# Reading an interface: a minibinder for a Methanosarcina VOC family protein

How does a small helical protein grip a surface that mixes greasy side chains, exposed backbone and negative charge? That is the problem posed by this site on a VOC family protein from an unclassified Methanosarcina. Nonpolar groups need close partners, while polar groups need hydrogen bonds to replace the water they give up. All structures and binding effects here are computed, not measured.

Target sequence (possibly one domain of the protein): MYIIEDMTHVMIFVKDYNEALDFYTNKLGFVKVTDVIPTPGWRFLSVAPKGQGTEIILHMPNATIEGEAETQMETELIGKTPALMFKVDDCKKTCDELRSKGVMIIEEPFSAPYGIQALIVDLYGNPLWLIEHPK

Starting binder, 92 residues: GEAEVEAFLQGDQDDPEYKAKVENAKQFSNDELLLFLPVFLSTGMLGSEYGQMGFRAFAAVIVEHAEKDPKYKADEEAARRNLAAALRKINQ

Folding the sequences together gives this model.
């Protein structure tokens, strides 16, 4: 019997909703999953890789709805999210496409025991690992 | 305790801003509202009275649904557990 099954959401802190949404959708190819205003002052915005169940919540710290100390603490976390890892079908081709869209490649595709890996960064410098598993 | 949770939930029922937040929250399903509650617990949004009012409104809508239809009893229980967690966070 499993106690924990799936991860439903992860959260990253962002500086601007529209800039983050543009990067993750138009440059990384993710889809917007939820975009609503549950209460004035808070936009609940999430994205996910196409076909993926786990959503990334893009949360902009906002002193209007949050405490000032909490807002400052969350703002300081922008760009400091530990690496998220994503499966890709073809790591070299994916990196070529991402590069053509201006995405920074930190580690070009290389062979490792689990397949071909590459490291990119998002618009804030958060590391994102791309992993092509062996066929 | 349960008394503190109920008092928090009952807040200022006559506050026009609270009433507006409740009306806005009614457009969302219980499943959506039950997702928003832990996001408040995981961020700084309980750090202001404005944010607390929004949280209270989400929970109040779920409770109202359960008052009208017993099939939402489990949703109400989840909302009340989130209210208890919120009070512990606010009081720390």
């Amino acid at each position: 019997m499993y106690i924990i099954e799936d991860m439903t959401h992860v959260m990253i802190f962002v500086k601007d909703y529209n800039e983050a949404l543009d990067f993750y959708t138009n440059k990384l190819g993710f889809v917007k999953v939820t975009d609503v205003i549950p209460t004035p002052g808070w936009r609940f915005l999430s994205v996910a890789p196409k076909g993926q169940g786990t959503e990334i919540i893009l949360h902009m710290p906002n002193a209007t709805i949050e405490g000032e100390a909490e807002t400052q603490m969350e703002t300081e976390l922008i760009g400091k999210t530990p690496a998220l890892m994503f499966k890709v079908d073809d790591c070299k081709k994916t990196c070529d496409e991402l590069r053509s869209k201006g995405v920074m490649i930190i580690e070009e595709p290389f062979s490792a025991p689990y397949g071909i890996q590459a490291l990119i960064v998002d618009l804030y410098g958060n590391p994102l690992w791309l992993i092509e598993h062996p066929k | 305790g349960e008394a503190e949770v109920e008092a928090f939930l009952q807040g200022d029922q006559d506050d026009p801003e609270y009433k507006a937040k409740v009306e806005n929250a009614k457009q969302f399903s219980n499943d959506e509202l039950l997702l928003f509650l832990p996001v408040f617990l995981s961020t700084g949004m309980l750090g202001s009275e404005y944010g607390q009012m929004g949280f209270r409104a989400f929970a109040a809508v779920i409770v109202e649904h359960a008052e009208k239809d017993p099939k939402y009893k489990a949703d109400e229980e989840a909302a009340r557990r989130n209210l208890a967690a919120a009070l512990r966070k606010i009081n720390q």

The target offers strand residues such as H9, M11, V36, F44 and H59, a loop running from I37 to W42, and another from T64 to G67, near the acidic E70 and E74. The binder meets them with helices 2 to 4 and their connecting loops. Every swap is in the binder, and each mutant is built from and compared with the current lead, the best design so far.

## 1. Positions 28 and 36

How would you describe the impact of F28→M/F36→Y on binding?

Prediction: Strongly negative, most likely.

The binder's loop residue F28 rests on target V36 and P38, but methionine keeps only P38. In helix 3, tyrosine retains F36's contacts with target P38, W42 and F44, yet brings a hydroxyl into nonpolar surroundings. Either change could be costly, and the starting design remains the lead.

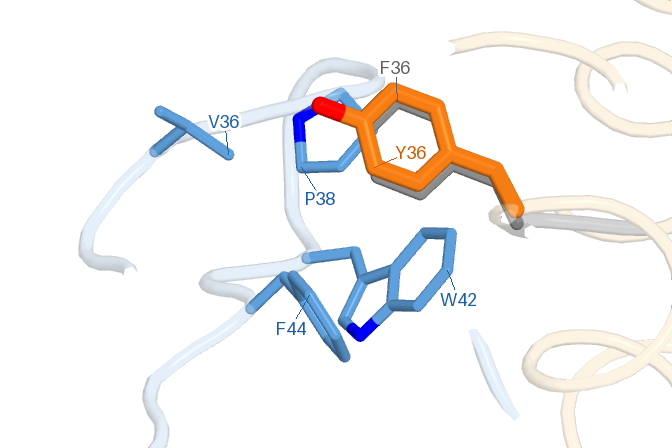
F36→Y beside target V36, P38, W42 and F44, with the old side chain gray, the new one orange and target residues blue. In every panel, a dashed line is a polar contact in that particular model; a bond that most other predictions lack is treated as absent in the text.

## 2. Positions 36 and 40

May I ask whether F36→Y/F40→E is bad news for binding?

Prediction: Yes, very bad news.

The mutant has no reliable modelled placement, so its contacts are unknown. In the lead, the binder's F40, also in helix 3, lies against target W42 and I65. A charge there, alongside the added hydroxyl, plausibly suits this greasy patch poorly.

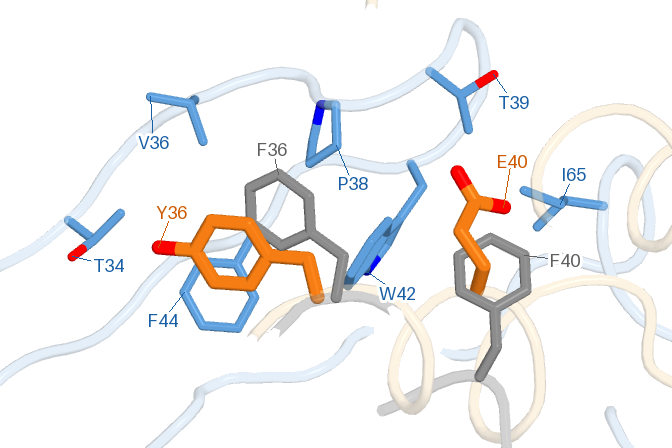
F36→Y/F40→E laid onto the earlier design's pose, near target P38, W42, F44 and I65.

## 3. Positions 21 and 50

Judge the K21→M/Y50→L mutant: does binding drop?

Prediction: No, it climbs.

In helix 2, K21 hydrogen-bonds to target T39, whereas methionine leans on target P40. In helix 4, Y50 bonds to the target's P40 backbone and touches P40 and I65, whereas leucine settles against target T64. The binder's G44 also gains a backbone hydrogen bond to target E66. Nonpolar packing may be worth more here than the two surrendered bonds. Both swaps carry forward in the new lead.

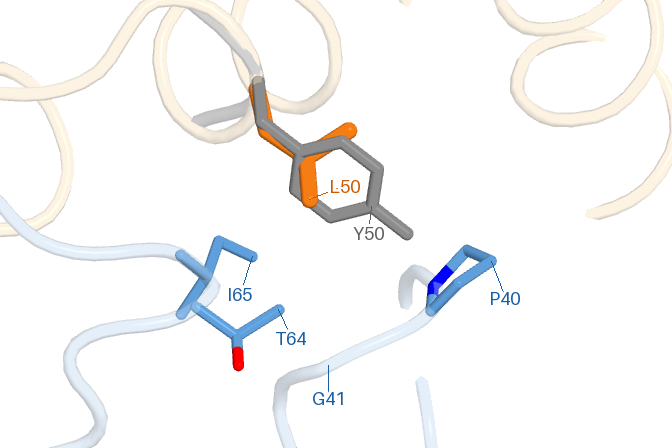
Y50→L beside target P40, G41, T64 and I65.

## 4. Positions 43 and 54

What impact does T43→A/G54→L have on binding?

Prediction: A large negative one, most likely.

Alanine keeps loop residue T43's contacts with target M11 and H59. In helix 4, G54 only grazes target T39, while leucine reaches T39 and I65. Elsewhere, the binder's F28, L35 and G44 lose target V36, H9 and E66, respectively, so the pair may shift the fit. The lead stands.

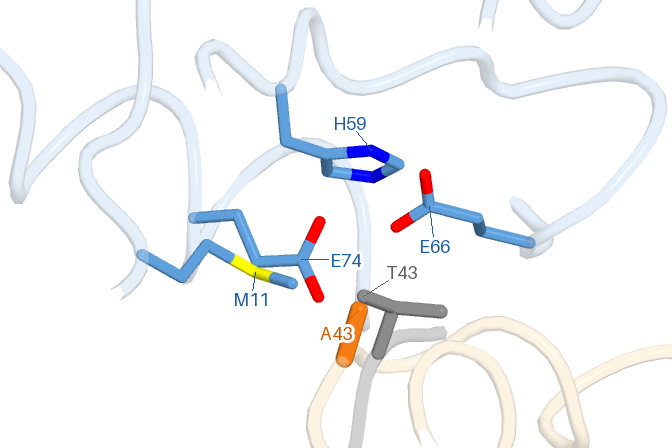
T43→A beside target M11, H59, E66 and E74.

## 5. Positions 44 and 50

Is G44→T/L50→E bad news for the binder?

Prediction: Yes, binding is expected to suffer badly.

The binder's loop residue G44 uses its backbone to hydrogen-bond with target E66, E74 and the G67 backbone. Threonine bonds to E66 and E74 and touches E70, but loses G67. Glutamate at 50 gives up leucine's packing on target T64 and adds negative charge near an acidic region. Both could contribute.

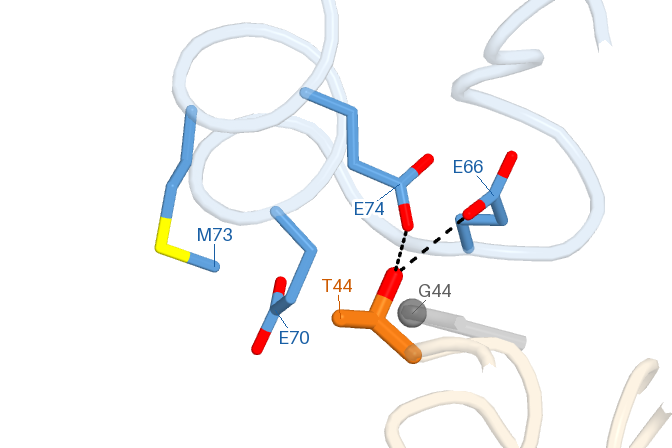
G44→T beside target E66, E70, M73 and E74.

## 6. Positions 44 and 48

Judge G44→L/S48→T: does binding drop?

Prediction: Yes, it drops sharply.

Leucine at 44 holds no stable contact with the target, forfeiting glycine's hydrogen bonds. Further along the loop, threonine preserves S48's bond to the target's I65 backbone and adds packing on I65, while the binder's L50 leaves target T64. The loop may need glycine's small size and backbone freedom, though neither swap is tested alone.

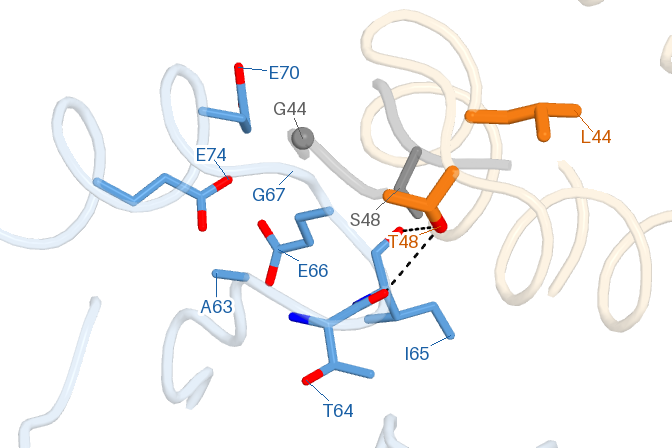
S48→T/G44→L beside target T64, I65, E66, G67 and E74.

## 7. Positions 21 and 36

How would you describe the effect of M21→N/F36→V on binding?

Prediction: Strongly negative, most likely.

No dependable pose emerges. The swaps remove the methionine that meets target P40 and the ring that spans target P38, W42 and F44. Valine is nonpolar, but probably too short to cover the same surface.

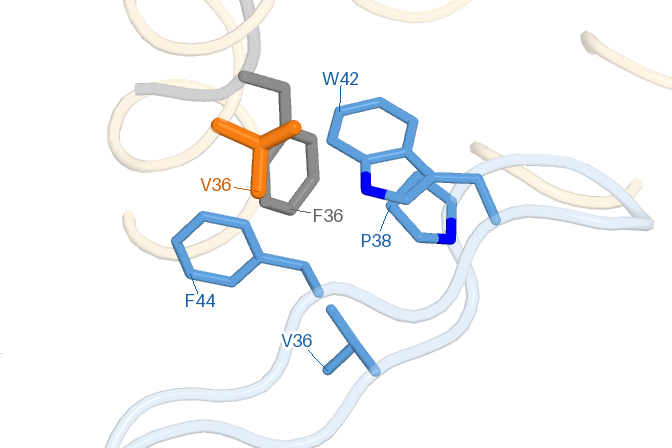
F36→V beside target V36, P38, W42 and F44.

## 8. Positions 43 and 51

May I ask whether T43→H/G51→N is bad news for binding?

Prediction: Yes, decidedly so.

Again the placement is uncertain. In the lead, T43 sits against target M11 and H59, and G51 in helix 4 just brushes target I65. Both replacements are larger, so crowding is a possible explanation.

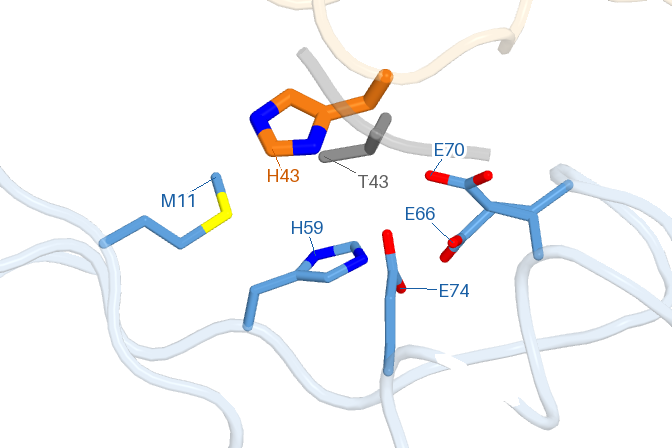
T43→H beside target M11, H59, E66, E70 and E74.

## 9. Positions 40 and 45

Judge the F40→L/M45→F mutant: does binding fall?

Prediction: No, it holds about steady.

Leucine keeps F40's contact with target W42. In the loop, phenylalanine retains M45's contacts with target W42, I65 and E66, trading H59 for T39. The binder's G51 gains a backbone bond to target I65, while L50 loses target T64. This nonpolar pair seems tolerated, but is not carried forward.

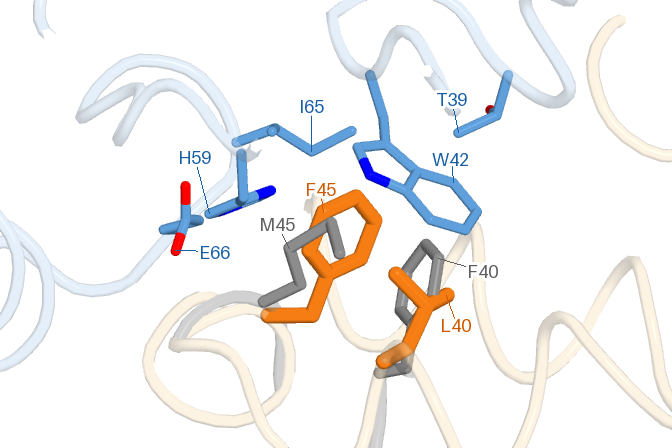
M45→F/F40→L beside target T39, W42, H59, I65 and E66.

## 10. Positions 28 and 50

What is the impact of F28→I/L50→I on binding?

Prediction: Negative, most likely.

Isoleucine at 28 touches target P38 but misses V36. At 50, it only skims target T64, where leucine packs. Both positions stay nonpolar, which suggests that shape matters too: isoleucine branches closer to the backbone than either residue it replaces.

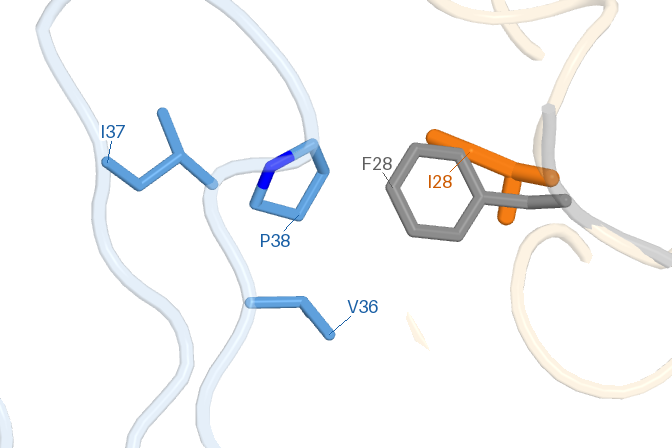
F28→I beside target V36, I37 and P38.

## 11. Positions 36 and 45

Does F36→V/M45→I spell bad news for binding?

Prediction: Yes, very bad news.

The binder finds no convincing position. In the lead, F36 and M45 both touch target W42. Replacing them with shorter, branched side chains may leave that tryptophan poorly covered.

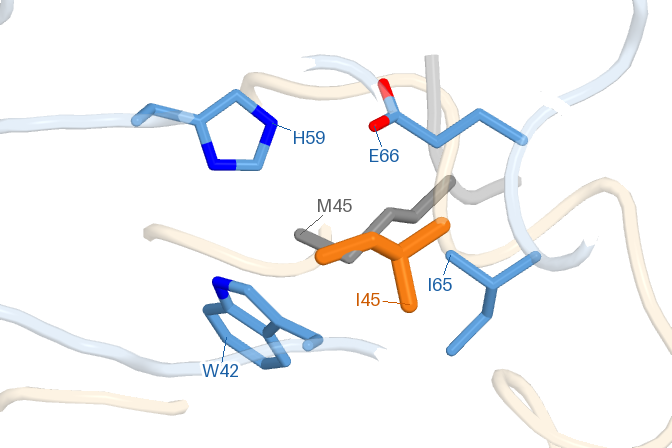
M45→I beside target W42, H59, I65 and E66.

## 12. Positions 36 and 45 again

Judge F36→W/M45→P: does binding drop?

Prediction: Yes, steeply.

No trustworthy pose is available to explain the loss. Tryptophan may be too bulky for F36's place among target P38, W42 and F44. Proline restricts the binder's loop and lacks methionine's reach toward target I65 and E66.

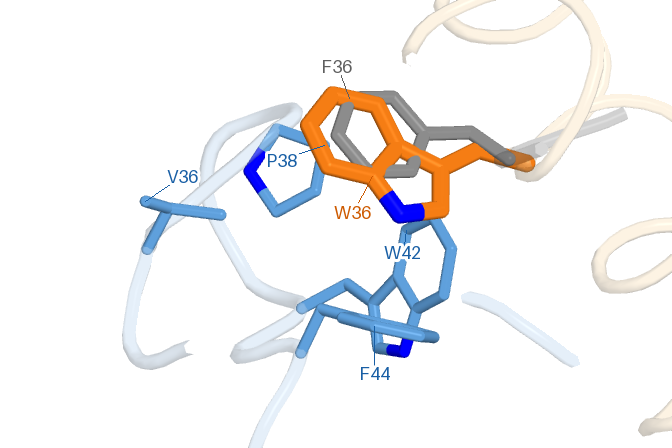
F36→W beside target V36, P38, W42 and F44.

## 13. Positions 21 and 50 again

How would you describe the impact of M21→N/L50→Q on binding?

Prediction: Negative, most likely.

Asparagine hydrogen-bonds to target T39 and glutamine to the target's P40 backbone, much as the starting residues do. In exchange, packing on target P40 and T64 disappears. As in mutant 3, the nonpolar pair is favored, perhaps because these hydrogen bonds merely replace bonds to water.

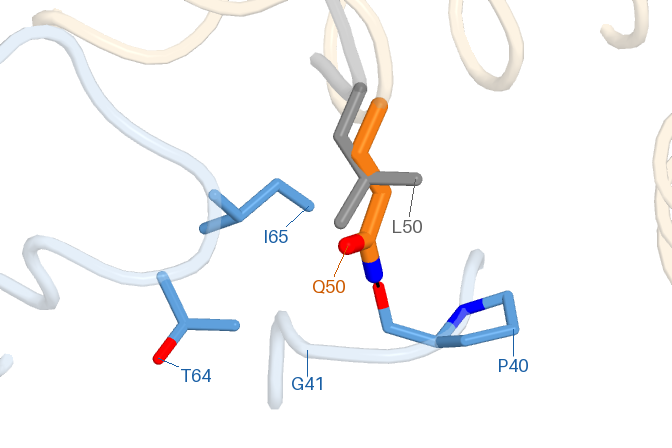
L50→Q beside target P40, G41, T64 and I65.

## 14. Positions 50 and 54

May I ask whether L50→F/G54→H is bad news for binding?

Prediction: Yes, it's bad news.

Phenylalanine meets target I65 instead of T64, and histidine both touches and hydrogen-bonds to target T39. Yet the binder's F28 and L35 lose target V36 and H9, as in mutant 4. Added bulk at 54 may disturb the wider fit, although both mutants carry a second swap.

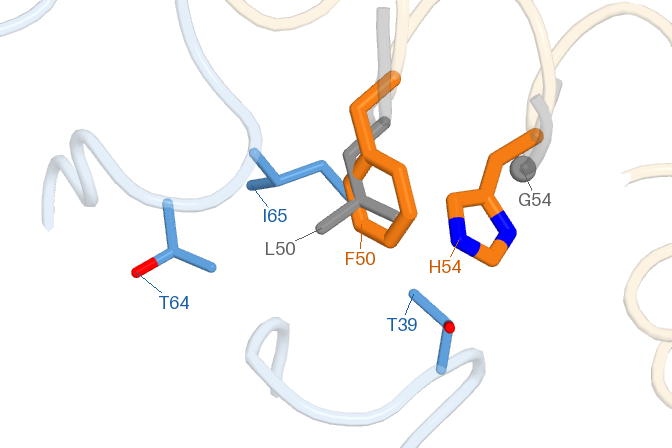
L50→F/G54→H beside target T39, T64 and I65.

## 15. Positions 58 and 82

Judge the F58→L/N82→S mutant: does binding drop?

Prediction: No, it climbs.

In helix 4, F58 touches target P38, T39 and W42, while leucine keeps only P38. Position 82, in helix 5, has no lasting target contact before or after. Meanwhile, the binder's F28 gains target I37, and V39 gains target F44 and I57. A smaller side chain may let the binder settle closer, but V39 makes those gains in mutant 1 too, so contacts explain this only partly. Both swaps enter the new lead.

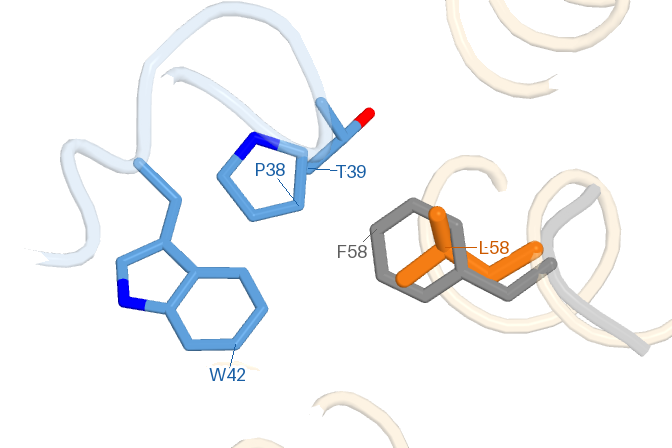
F58→L beside target P38, T39 and W42.

## 16. Positions 28 and 45

What effect does F28→L/M45→Q have on binding?

Prediction: A negative one, most likely.

Leucine keeps target P38 but loses the ring's contacts with V36 and I37. Glutamine retains M45's partners, target W42, I65 and E66, but sets a polar amide against a largely nonpolar surface. The binder's T43 also loses target M11. The lead is unchanged.

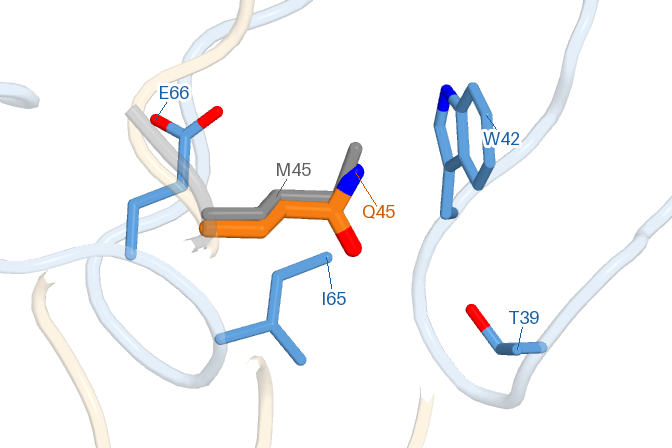
M45→Q beside target T39, W42, I65 and E66.

## What this target wants

The best design is mutant 15, carrying K21→M/Y50→L/F58→L/N82→S. It is predicted to bind far better than the start, with a confidently modelled interface.

Final binder: GEAEVEAFLQGDQDDPEYKAMVENAKQFSNDELLLFLPVFLSTGMLGSELGQMGFRALAAVIVEHAEKDPKYKADEEAARRSLAAALRKINQ

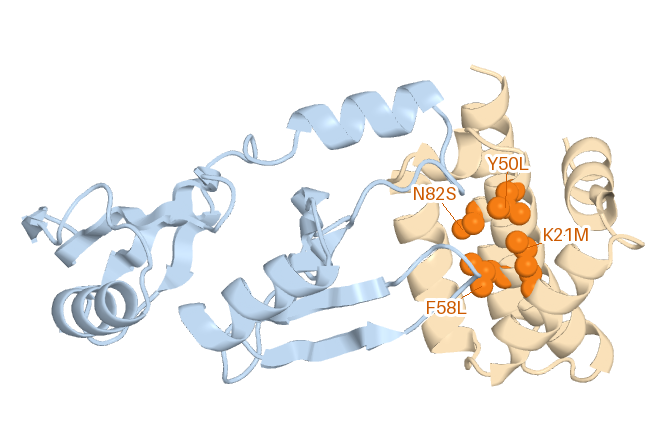
The final complex, with the target pale blue, the binder pale orange and side chains that differ from the start shown as orange spheres.

Because swaps come in pairs, preferences at single positions are inferences. The predictions favor a nonpolar center, with the binder's F28 across target V36, I37 and P38, and its F36 against target V36, P38, W42 and F44. The binder's L35 and V39 extend this packing over the target's strands. Binder positions 40 and 45 suit sizeable nonpolar side chains against target W42, either phenylalanine with methionine or leucine with phenylalanine. Around this center, the binder's M21, L50 and L58 are favored against target P40, T64 and P38, respectively.

The modelled hydrogen bonds largely involve backbone: binder N24 reaches that of target I37 and P38, and binder S48 that of target I65. The binder's G44 uses its own to engage target E66, G67 and E74, while neighboring T43 rests on target M11 and H59.

On the binder, the predictions argue against replacing F28, F36, T43 or G44, enlarging G54, putting glutamate at 40 or 50, or trading the packing at 21 and 50 for hydrogen bonds.